# Fitting a nanobody to a helix-turn-helix regulator

Near the end of this target's chain sits a phenylalanine ringed by side chains from the nanobody's framework, CDR1 and CDR3. Beside it, a strand pairs with CDR3, and helices supply much of the remaining site. The target is a helix-turn-helix transcriptional regulator from Fructilactobacillus sanfranciscensis.

Target sequence: MKEYPKDPEFKRFYDEEASKTELALAVKSLRDQFGLSQVEFAKLVGKTQPIISRIETGETNPSFKLLNEIADKTNKKIEIKFV

Starting nanobody: EVQLVESGGGLVQPGGSLTLSCAASGFTLSSIPVAWYRQAPGKKRELVAGISSDGGTDYMDSVKGRFTISRDNAKNSVYLQMNSLRAEDTAVYYCATTATVRIGGGGSGYYILWGQGTLVTVSS

The two are predicted to dock like this:
């Protein structure tokens, strides 16, 4: 990071890895509630284990479509707020 | 469908100018922060410029005085005016915004929504 912006609203933009980590923890927390392995959770949400693994390790930023599919298949609500 | 779409990239000579556009669909871009990033081949993606919810702007040092970020709420768009372009400005440029995502029963976190990118090539 060369310089932090003066406006704290930009902090999230400077820390892309923190963003991925927060989503990774949210998805893993959901899987933990079901007591499922990544393979089992992938089957539940209609995806593959490598897709789940990349999200949970923070390697990829899932699309809104993927997040909605996970919520739908787990019968959970998803809230998205642009701030 | 929720997305950001960049446009305006192209091939330009050193010293030239380009205007990049970032248009939002599926949501309103007014009063939320937006940033431009760039990624040159073999390099880490870096933050170039940002515009805050209230219109404040910030820039990386190497583009200050050459690049200007602006917002047009009527067009649901943000722009990056790039002047005095140099070879080192060659990169794929992305616009981005943030959201808070909460999955019920799981945790919550913030999410960076990226556009697909637009290529800017500065070459003699």
């Amino acid at each position: 990071m060369k310089e932090y912006p003066k406006d704290p609203e930009f902090k999230r933009f400077y820390d892309e890895e923190a963003s991925k980590t927060e989503l990774a923890l949210a998805v893993k927390s959901l899987r933990d509630q079901f007591g499922l392995s990544q393979v089992e959770f992938a089957k539940l949400v209609g995806k593959t284990q490598p897709i789940i693994s990349r999200i949970e390790t923070g390697e990829t930023n899932p699309s809104f479509k993927l997040l909605n599919e996970i919520a739908d298949k787990t019968n959970k609500k998803i809230e998205i707020k642009f701030v | 469908e929720v997305q950001l779409v960049e446009s305006g990239g192209g091939l330009v000579q050193p010293g030239g100018s380009l205007t990049l556009s970032c248009a939002a669909s599926g949501f309103t871009l007014s009063s939320i922060p937006v940033a431009w990033y760039r990624q040159a081949p073999g390099k880490k993606r870096e933050l170039v410029a940002g515009i805050s919810s209230d219109g404040g702007t910030d820039y990386m040092d190497s583009v200050k005085g050459r690049f200007t970020i602006s917002r047009d709420n009527a067009k649901n768009s943000v722009y990056l005016q790039m002047n005095s372009l140099r070879a080192e400005d060659t990169a794929v440029y992305y616009c981005a915004t943030t959201a808070t995502v909460r999955i019920g029963g799981g945790g919550s976190g913030y999410y960076i929504l990226w556009g697909q990118g637009t290529l800017v090539t500065v070459s003699s």

All structures and binding effects here come from prediction, with no laboratory measurement behind them. Numbering runs sequentially along each chain, without an antibody scheme. Each design makes substitutions in the parent sequence, meaning the best nanobody so far, and residues are the nanobody's unless assigned to the target.

## CDR3 along the target's helix

The first design is p.Asp54Gly/p.Gly109Ala. Asp54 in CDR2 sits near the like-charged target Asp7, while Gly109 in CDR3 grazes target Glu22. In this model, the pair makes the nanobody far better at binding, and it is carried forward. Gly54 has no steady contact, and Ala109 meets target Glu22 and Leu23. Less repulsion and an added methyl group may both help.

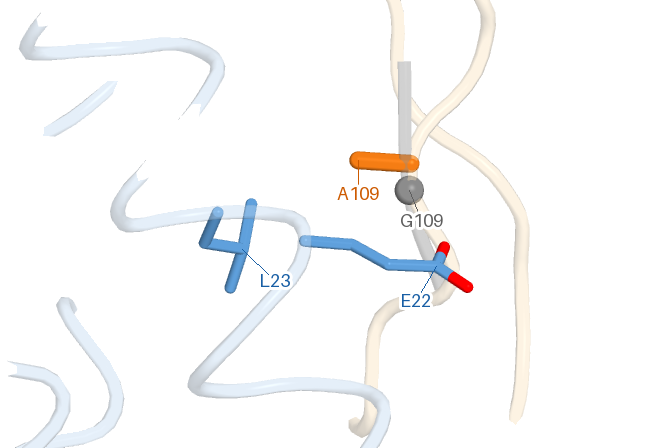
The p.Gly109Ala site with target Glu22 and Leu23, showing the old residue in gray, the new in orange and the target in blue. These views use one predicted model apiece and draw its polar contacts as dashes; some don't hold up in repeat predictions, and the text doesn't count them.

In p.Gly107Pro/p.Tyr110Leu, Gly107 starts without a steady partner, while Tyr110 lies against target Arg12 and Ser19. Introducing these substitutions increases predicted affinity, giving a new parent sequence. Pro107 rests on target Leu25, Ala26 and Ser29, and Leu110 keeps the backbone hydrogen bonds to target Ser19 and Glu22. Proline may stiffen the loop, though its contribution is not isolated.

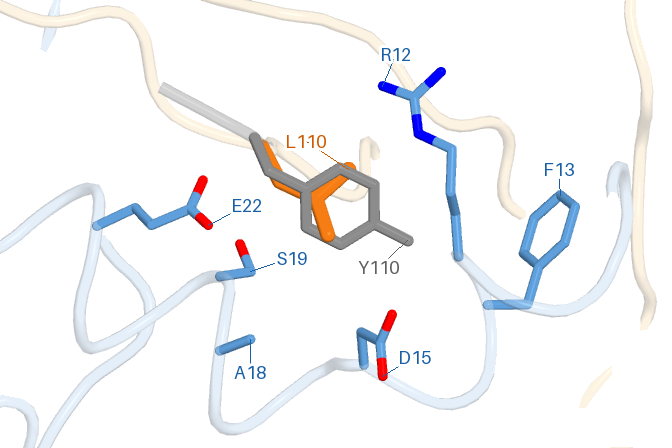
The p.Tyr110Leu site with target Arg12, Ser19 and Glu22.

## Around the target's phenylalanines

Next, p.Pro33Ser/p.Ala35Leu changes two CDR1 residues that touch target Phe13. By the model's reckoning, it binds about as well as the parent sequence, which stays. Ser33 hydrogen-bonds to target Glu9 and Leu35 reaches target Phe10 and Phe13, but framework Tyr37 loses target Phe13, perhaps cancelling the gains.

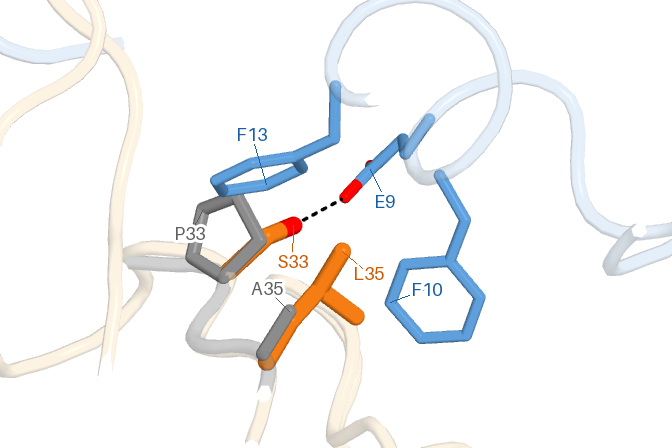
The p.Pro33Ser/p.Ala35Leu sites with target Glu9, Phe10 and Phe13.

The design p.Phe27Trp/p.Thr97Ala alters CDR1 and CDR3 neighbors of target Phe82. Modelled binding appears no better or worse, so neither substitution is kept. Both new residues still touch that ring, suggesting some freedom of size around it.

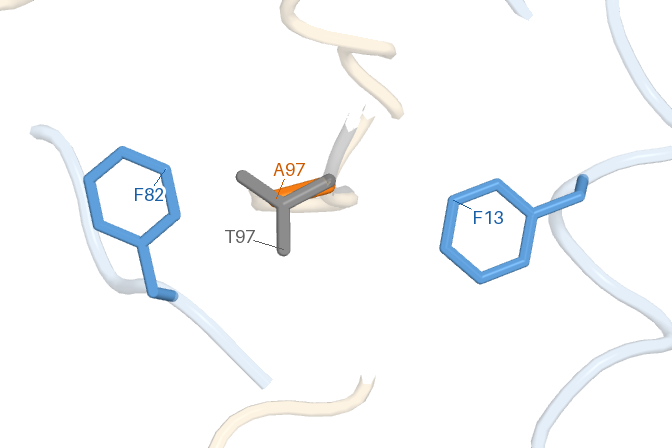
The p.Thr97Ala site with target Phe13 and Phe82.

In p.Pro33Ala/p.Gly55Asp/p.Thr98Pro, Pro33 touches target Phe13, CDR2's Gly55 has no steady partner, and CDR3's Thr98 meets target Arg12 and Phe13. The substitutions leave predicted affinity about unchanged and are set aside. Ala33 meets target Phe10, Asp55 stays free, and Pro98 contacts target Phe13, Tyr14 and Val83. Ala35 and Tyr37 shift from target Phe13 to Tyr14, apparently an even trade.

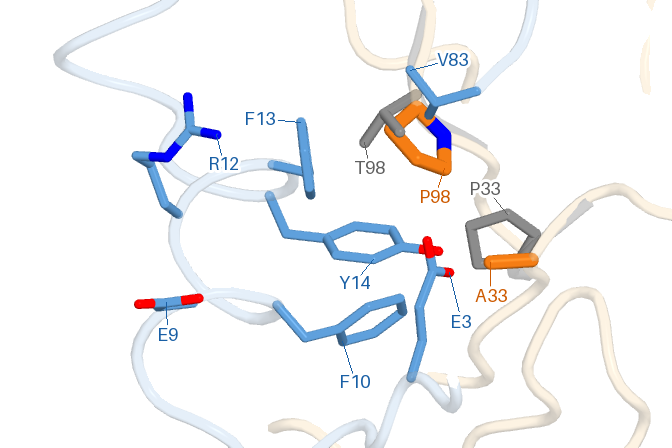
The p.Pro33Ala/p.Thr98Pro sites with target Phe10, Phe13, Tyr14 and Val83.

## The strand edge and neighboring helices

The design p.Gly104Ser/p.Tyr111Met changes Gly104, which pairs with the backbone of target Lys77, and Tyr111, which nestles against target Leu23, Phe64 and Leu67. The model rates it level with the parent sequence, which stands. Met111 keeps those nonpolar contacts but loses tyrosine's hydrogen bonds to the target backbone. Ser104 adds a bond to target Lys77, possibly compensating.

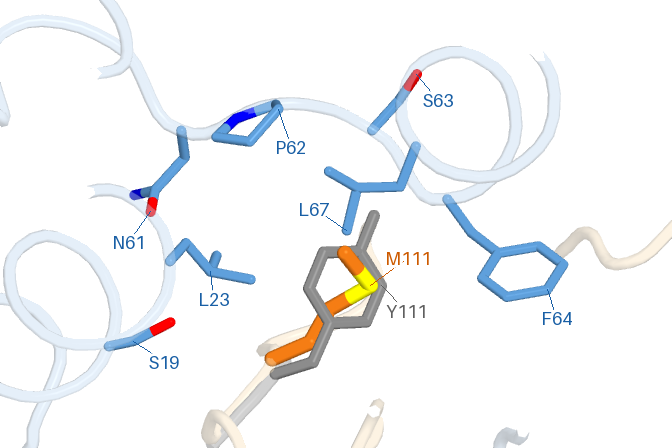
The p.Tyr111Met site with target Leu23, Pro62, Phe64 and Leu67.

With p.Pro33Ala/p.Thr98Pro/p.Thr100Ile, two neighbors of target Phe13 change alongside Thr100, a backbone partner of target Lys81. In this model, binding appears much the same, and nothing is carried forward. The shift toward target Tyr14 recurs, and Ile100 keeps the strand pairing, which needs only main-chain atoms.

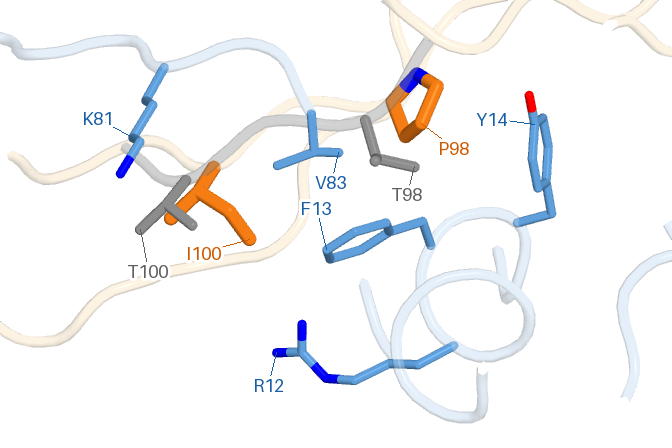
The p.Thr98Pro/p.Thr100Ile sites with target Phe13, Tyr14, Lys81 and Val83.

In p.Ser52Gly/p.Gly106Ser/p.Tyr111Arg, CDR2's Ser52 touches target Phe10, Gly106 skims target Ser29, and Tyr111 covers the patch around target Leu67. Introducing the set lowers predicted affinity, and it is dropped. Ser106 meets target Ala26, but Gly52 makes little contact. Arg111 hydrogen-bonds to target Asn61 while losing target Leu67. A charge on this nonpolar patch may be costly, as may the missing side chain at 52.

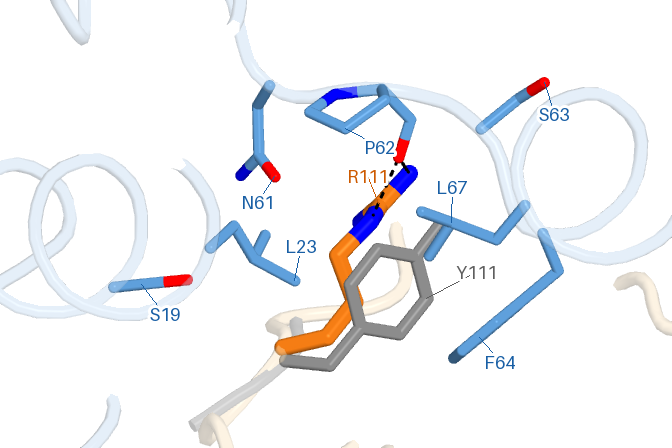
The p.Tyr111Arg site with target Leu23, Asn61, Phe64 and Leu67.

The design p.Ile32Thr/p.Leu110Tyr replaces CDR1's Ile32, beside target Phe82, and Leu110, beside target Arg12 and Ser19. By the model's reckoning, it matches the parent sequence, which is retained. Both positions keep their contacts. The tolerance for tyrosine hints that Pro107 mattered more than Leu110 in their shared gain.

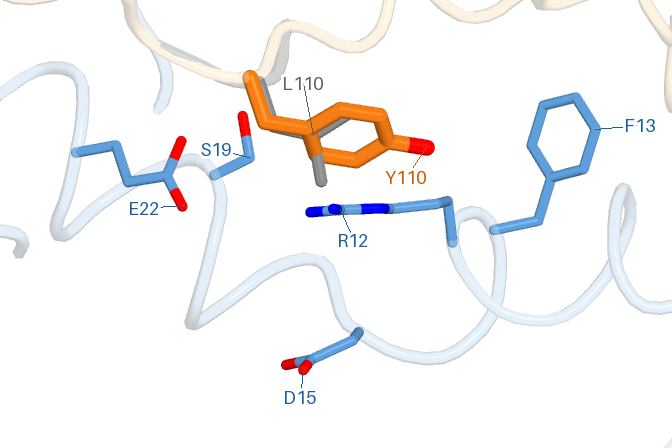
The p.Leu110Tyr site with target Arg12, Ser19 and Glu22.

In p.Thr98Gln/p.Thr100Ile, the first threonine touches target Arg12 and Phe13, and the second pairs with target Lys81. Modelled binding is no better or worse, so the parent sequence stays. Gln98 hydrogen-bonds to the backbone of target Phe13 and Val83, and Ile100 also touches that valine. Framework Tyr37 and Leu47 lose contacts with the target's aromatic rings, which may offset this.

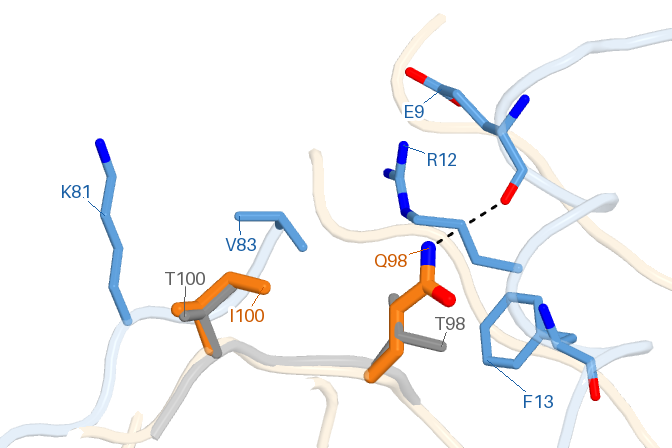
The p.Thr98Gln/p.Thr100Ile sites with target Phe13, Lys81 and Val83.

The design p.Ala99Glu/p.Thr100Ile again changes the partner of target Lys81, along with Ala99, which lies against target Ile80 and Phe82. Introducing the pair sharply decreases predicted affinity, and it is discarded. The model cannot place this nanobody reliably. Since Ile100 is tolerated in other designs, the likely cause is glutamate's bulk and charge against a hydrophobic surface.

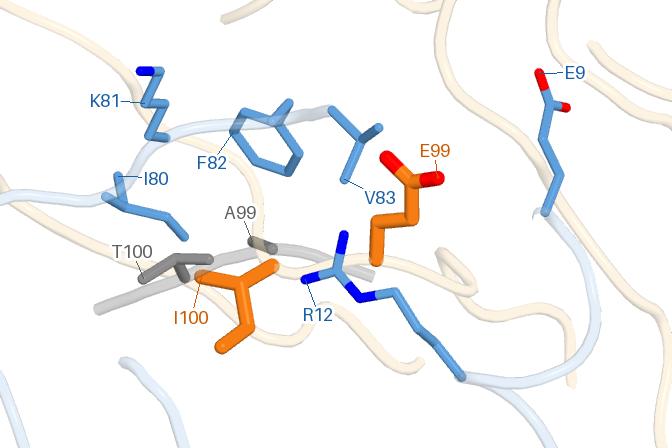
The p.Ala99Glu/p.Thr100Ile variant laid onto the parent sequence's pose, with target Ile80, Lys81 and Phe82.

## CDR2 and both sides of CDR3

In p.Ser52Asn/p.Ala96Phe/p.Ile112Met, Ser52 touches target Phe10, Ala96 grazes target Phe13, and Ile112 meets target Phe13 and Glu16. The model rates this a stronger binder, and it becomes the parent sequence. Asn52 hydrogen-bonds to target Asp7 and contacts target Glu9 and Phe10. Phe96 rests against target Phe13, and Met112 spans target Asp15, Glu16 and Ser19. Fuller coverage plausibly outweighs lost Tyr37 and Leu47 contacts, but no single substitution can be credited.

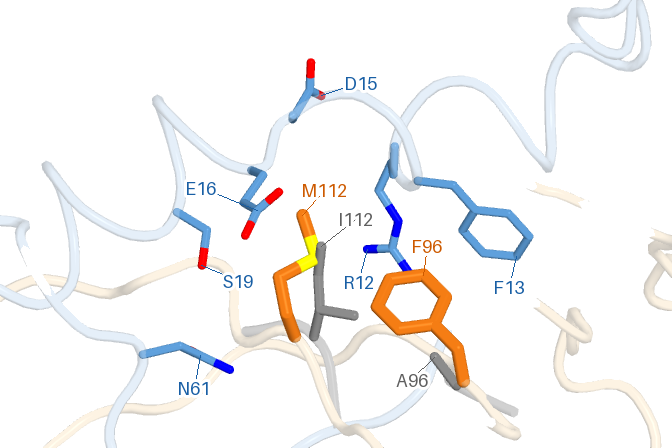
The p.Ala96Phe/p.Ile112Met sites with target Phe13, Asp15, Glu16 and Ser19.

Next, p.Asn52Ser/p.Leu110Pro changes the partner of target Asp7 and the leucine whose backbone bonds to target Ser19 and Glu22. In this model, the nanobody appears worse at binding, and the pair is dropped. Ser52 keeps its hydrogen bond but covers less surface. Pro110, lacking an amide hydrogen, loses the backbone bonds. Either loss could contribute.

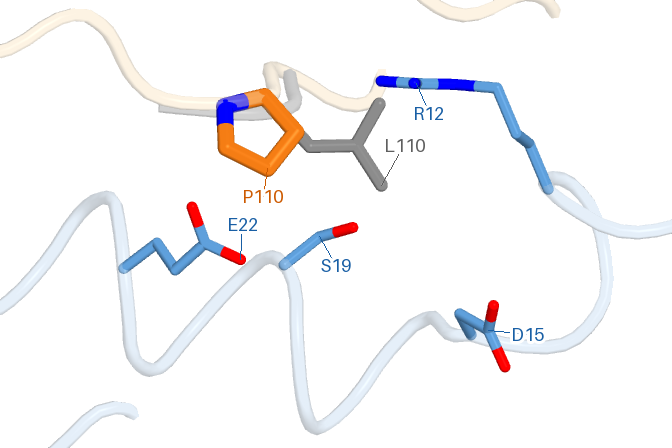
The p.Leu110Pro site with target Ser19 and Glu22.

In p.Thr100His/p.Val101Glu, Thr100 pairs with target Lys81 and Val101 sits against target Phe64 and Ile80. The substitutions greatly reduce predicted affinity and are not kept. No dependable bound arrangement emerges. Glutamate facing hydrophobic residues is again a likely cause, although histidine may share the blame.

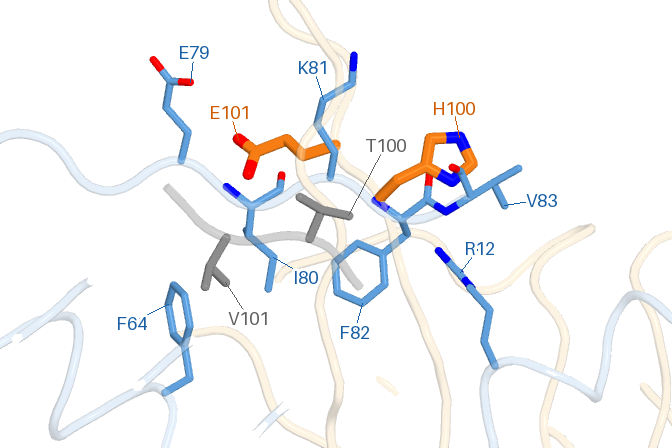
The p.Thr100His/p.Val101Glu variant laid onto the parent sequence's pose, with target Phe64, Ile80 and Lys81.

For p.Ser31Met/p.Asp58Tyr/p.Leu110Asn, CDR1's Ser31 brushes target Val83, CDR2's Asp58 touches target Pro5, and Leu110 meets target Asp15 and Ser19. By the model's reckoning, it equals the parent sequence, which remains. Met31 finds no steady partner, Tyr58 stays on target Pro5, and Asn110 hydrogen-bonds to target Arg12, Ser19 and Glu22. These polar surroundings seem to accept asparagine as readily as leucine.

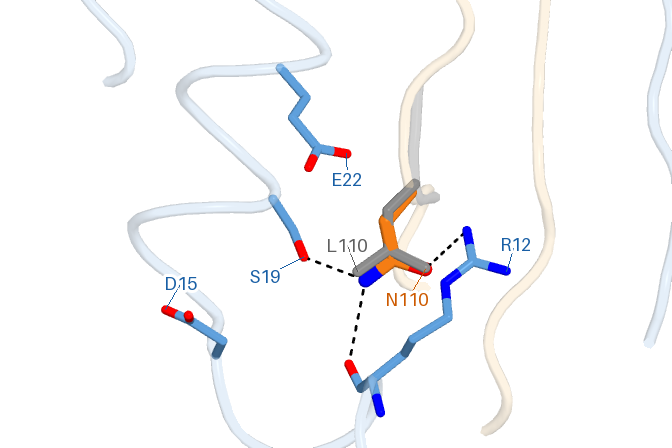
The p.Leu110Asn site with target Arg12, Ser19 and Glu22.

The design p.Phe96Leu/p.Leu110Ile alters a contact with target Phe13 and another with target Asp15 and Ser19. Modelled binding appears about the same, so neither substitution is adopted. Both replacements preserve those contacts, suggesting that position 96 need not be aromatic.

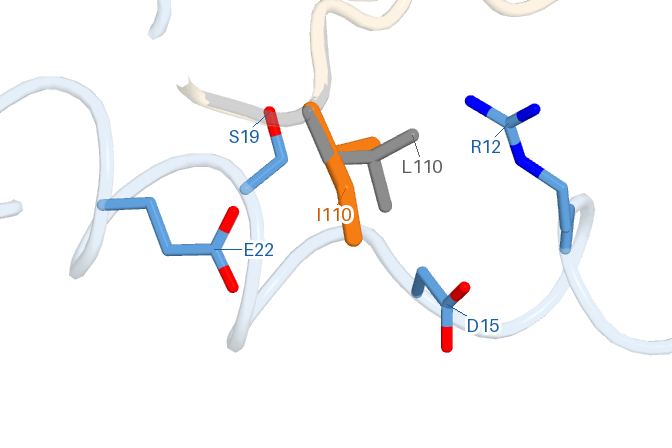
The p.Leu110Ile site with target Asp15, Ser19 and Glu22.

In p.Gly50Ala/p.Asn52Gly/p.Ala109Tyr, CDR2's Gly50 skims target Phe10, Asn52 bonds to target Asp7, and Ala109 touches target Glu22 and Leu23. Introducing the set decreases predicted affinity, and it is dropped. Ala50 reaches target Phe10 and Phe13, but Gly52 loses the hydrogen bond. Tyr109 trades target Leu23 for Ala26, while Pro107 loses target Ala26 and Ser29. Crowding by tyrosine and thinner contact at 52 are both plausible causes.

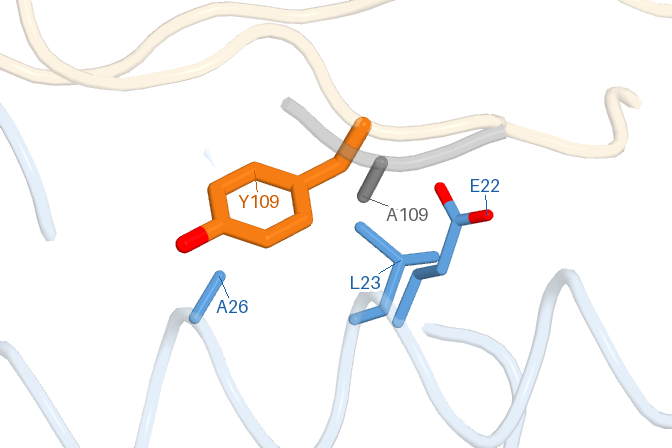
The p.Ala109Tyr site with target Glu22, Leu23 and Ala26.

## The whole interface

The best design is p.Ser52Asn/p.Asp54Gly/p.Ala96Phe/p.Gly107Pro/p.Gly109Ala/p.Tyr110Leu/p.Ile112Met. It has a confidently modelled interface and is predicted to bind far better than the start.

Its sequence: EVQLVESGGGLVQPGGSLTLSCAASGFTLSSIPVAWYRQAPGKKRELVAGINSGGGTDYMDSVKGRFTISRDNAKNSVYLQMNSLRAEDTAVYYCFTTATVRIGGGPSALYMLWGQGTLVTVSS

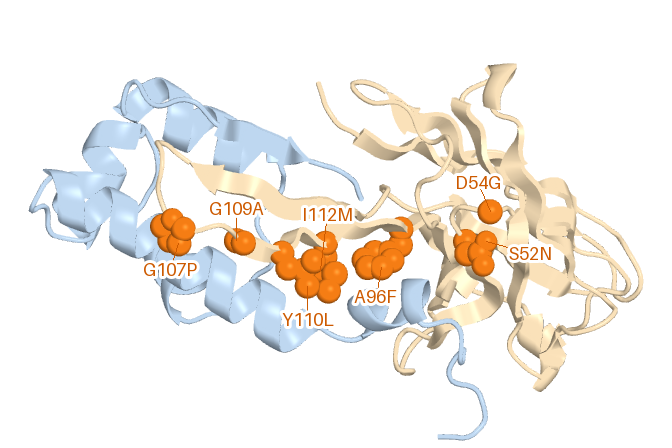
The whole complex, with the target pale blue, the nanobody pale orange and side chains that differ from the start as orange spheres.

The predictions favor a CDR3 that pairs its backbone at 100, 102 and 104 with target Lys81, Glu79 and Lys77. Compact nonpolar residues at 99 and 101 face target Phe64, Ile80 and Phe82, and tyrosine or methionine at 111 covers target Leu23, Phe64 and Leu67. Along the helix, they favor proline at 107 and alanine at 109, while 110 can vary if its backbone still hydrogen-bonds.

Toward the target's N-terminus, the favored combination is asparagine at 52, no negative charge at 54, a hydrophobic residue at 96 against target Phe13, and methionine at 112. Because substitutions come in groups, each preference is an inference. With that caution, the predictions argue against glycine at 52, bulk at 109, proline at 110, arginine at 111 and, most strongly, glutamate at 99 or 101.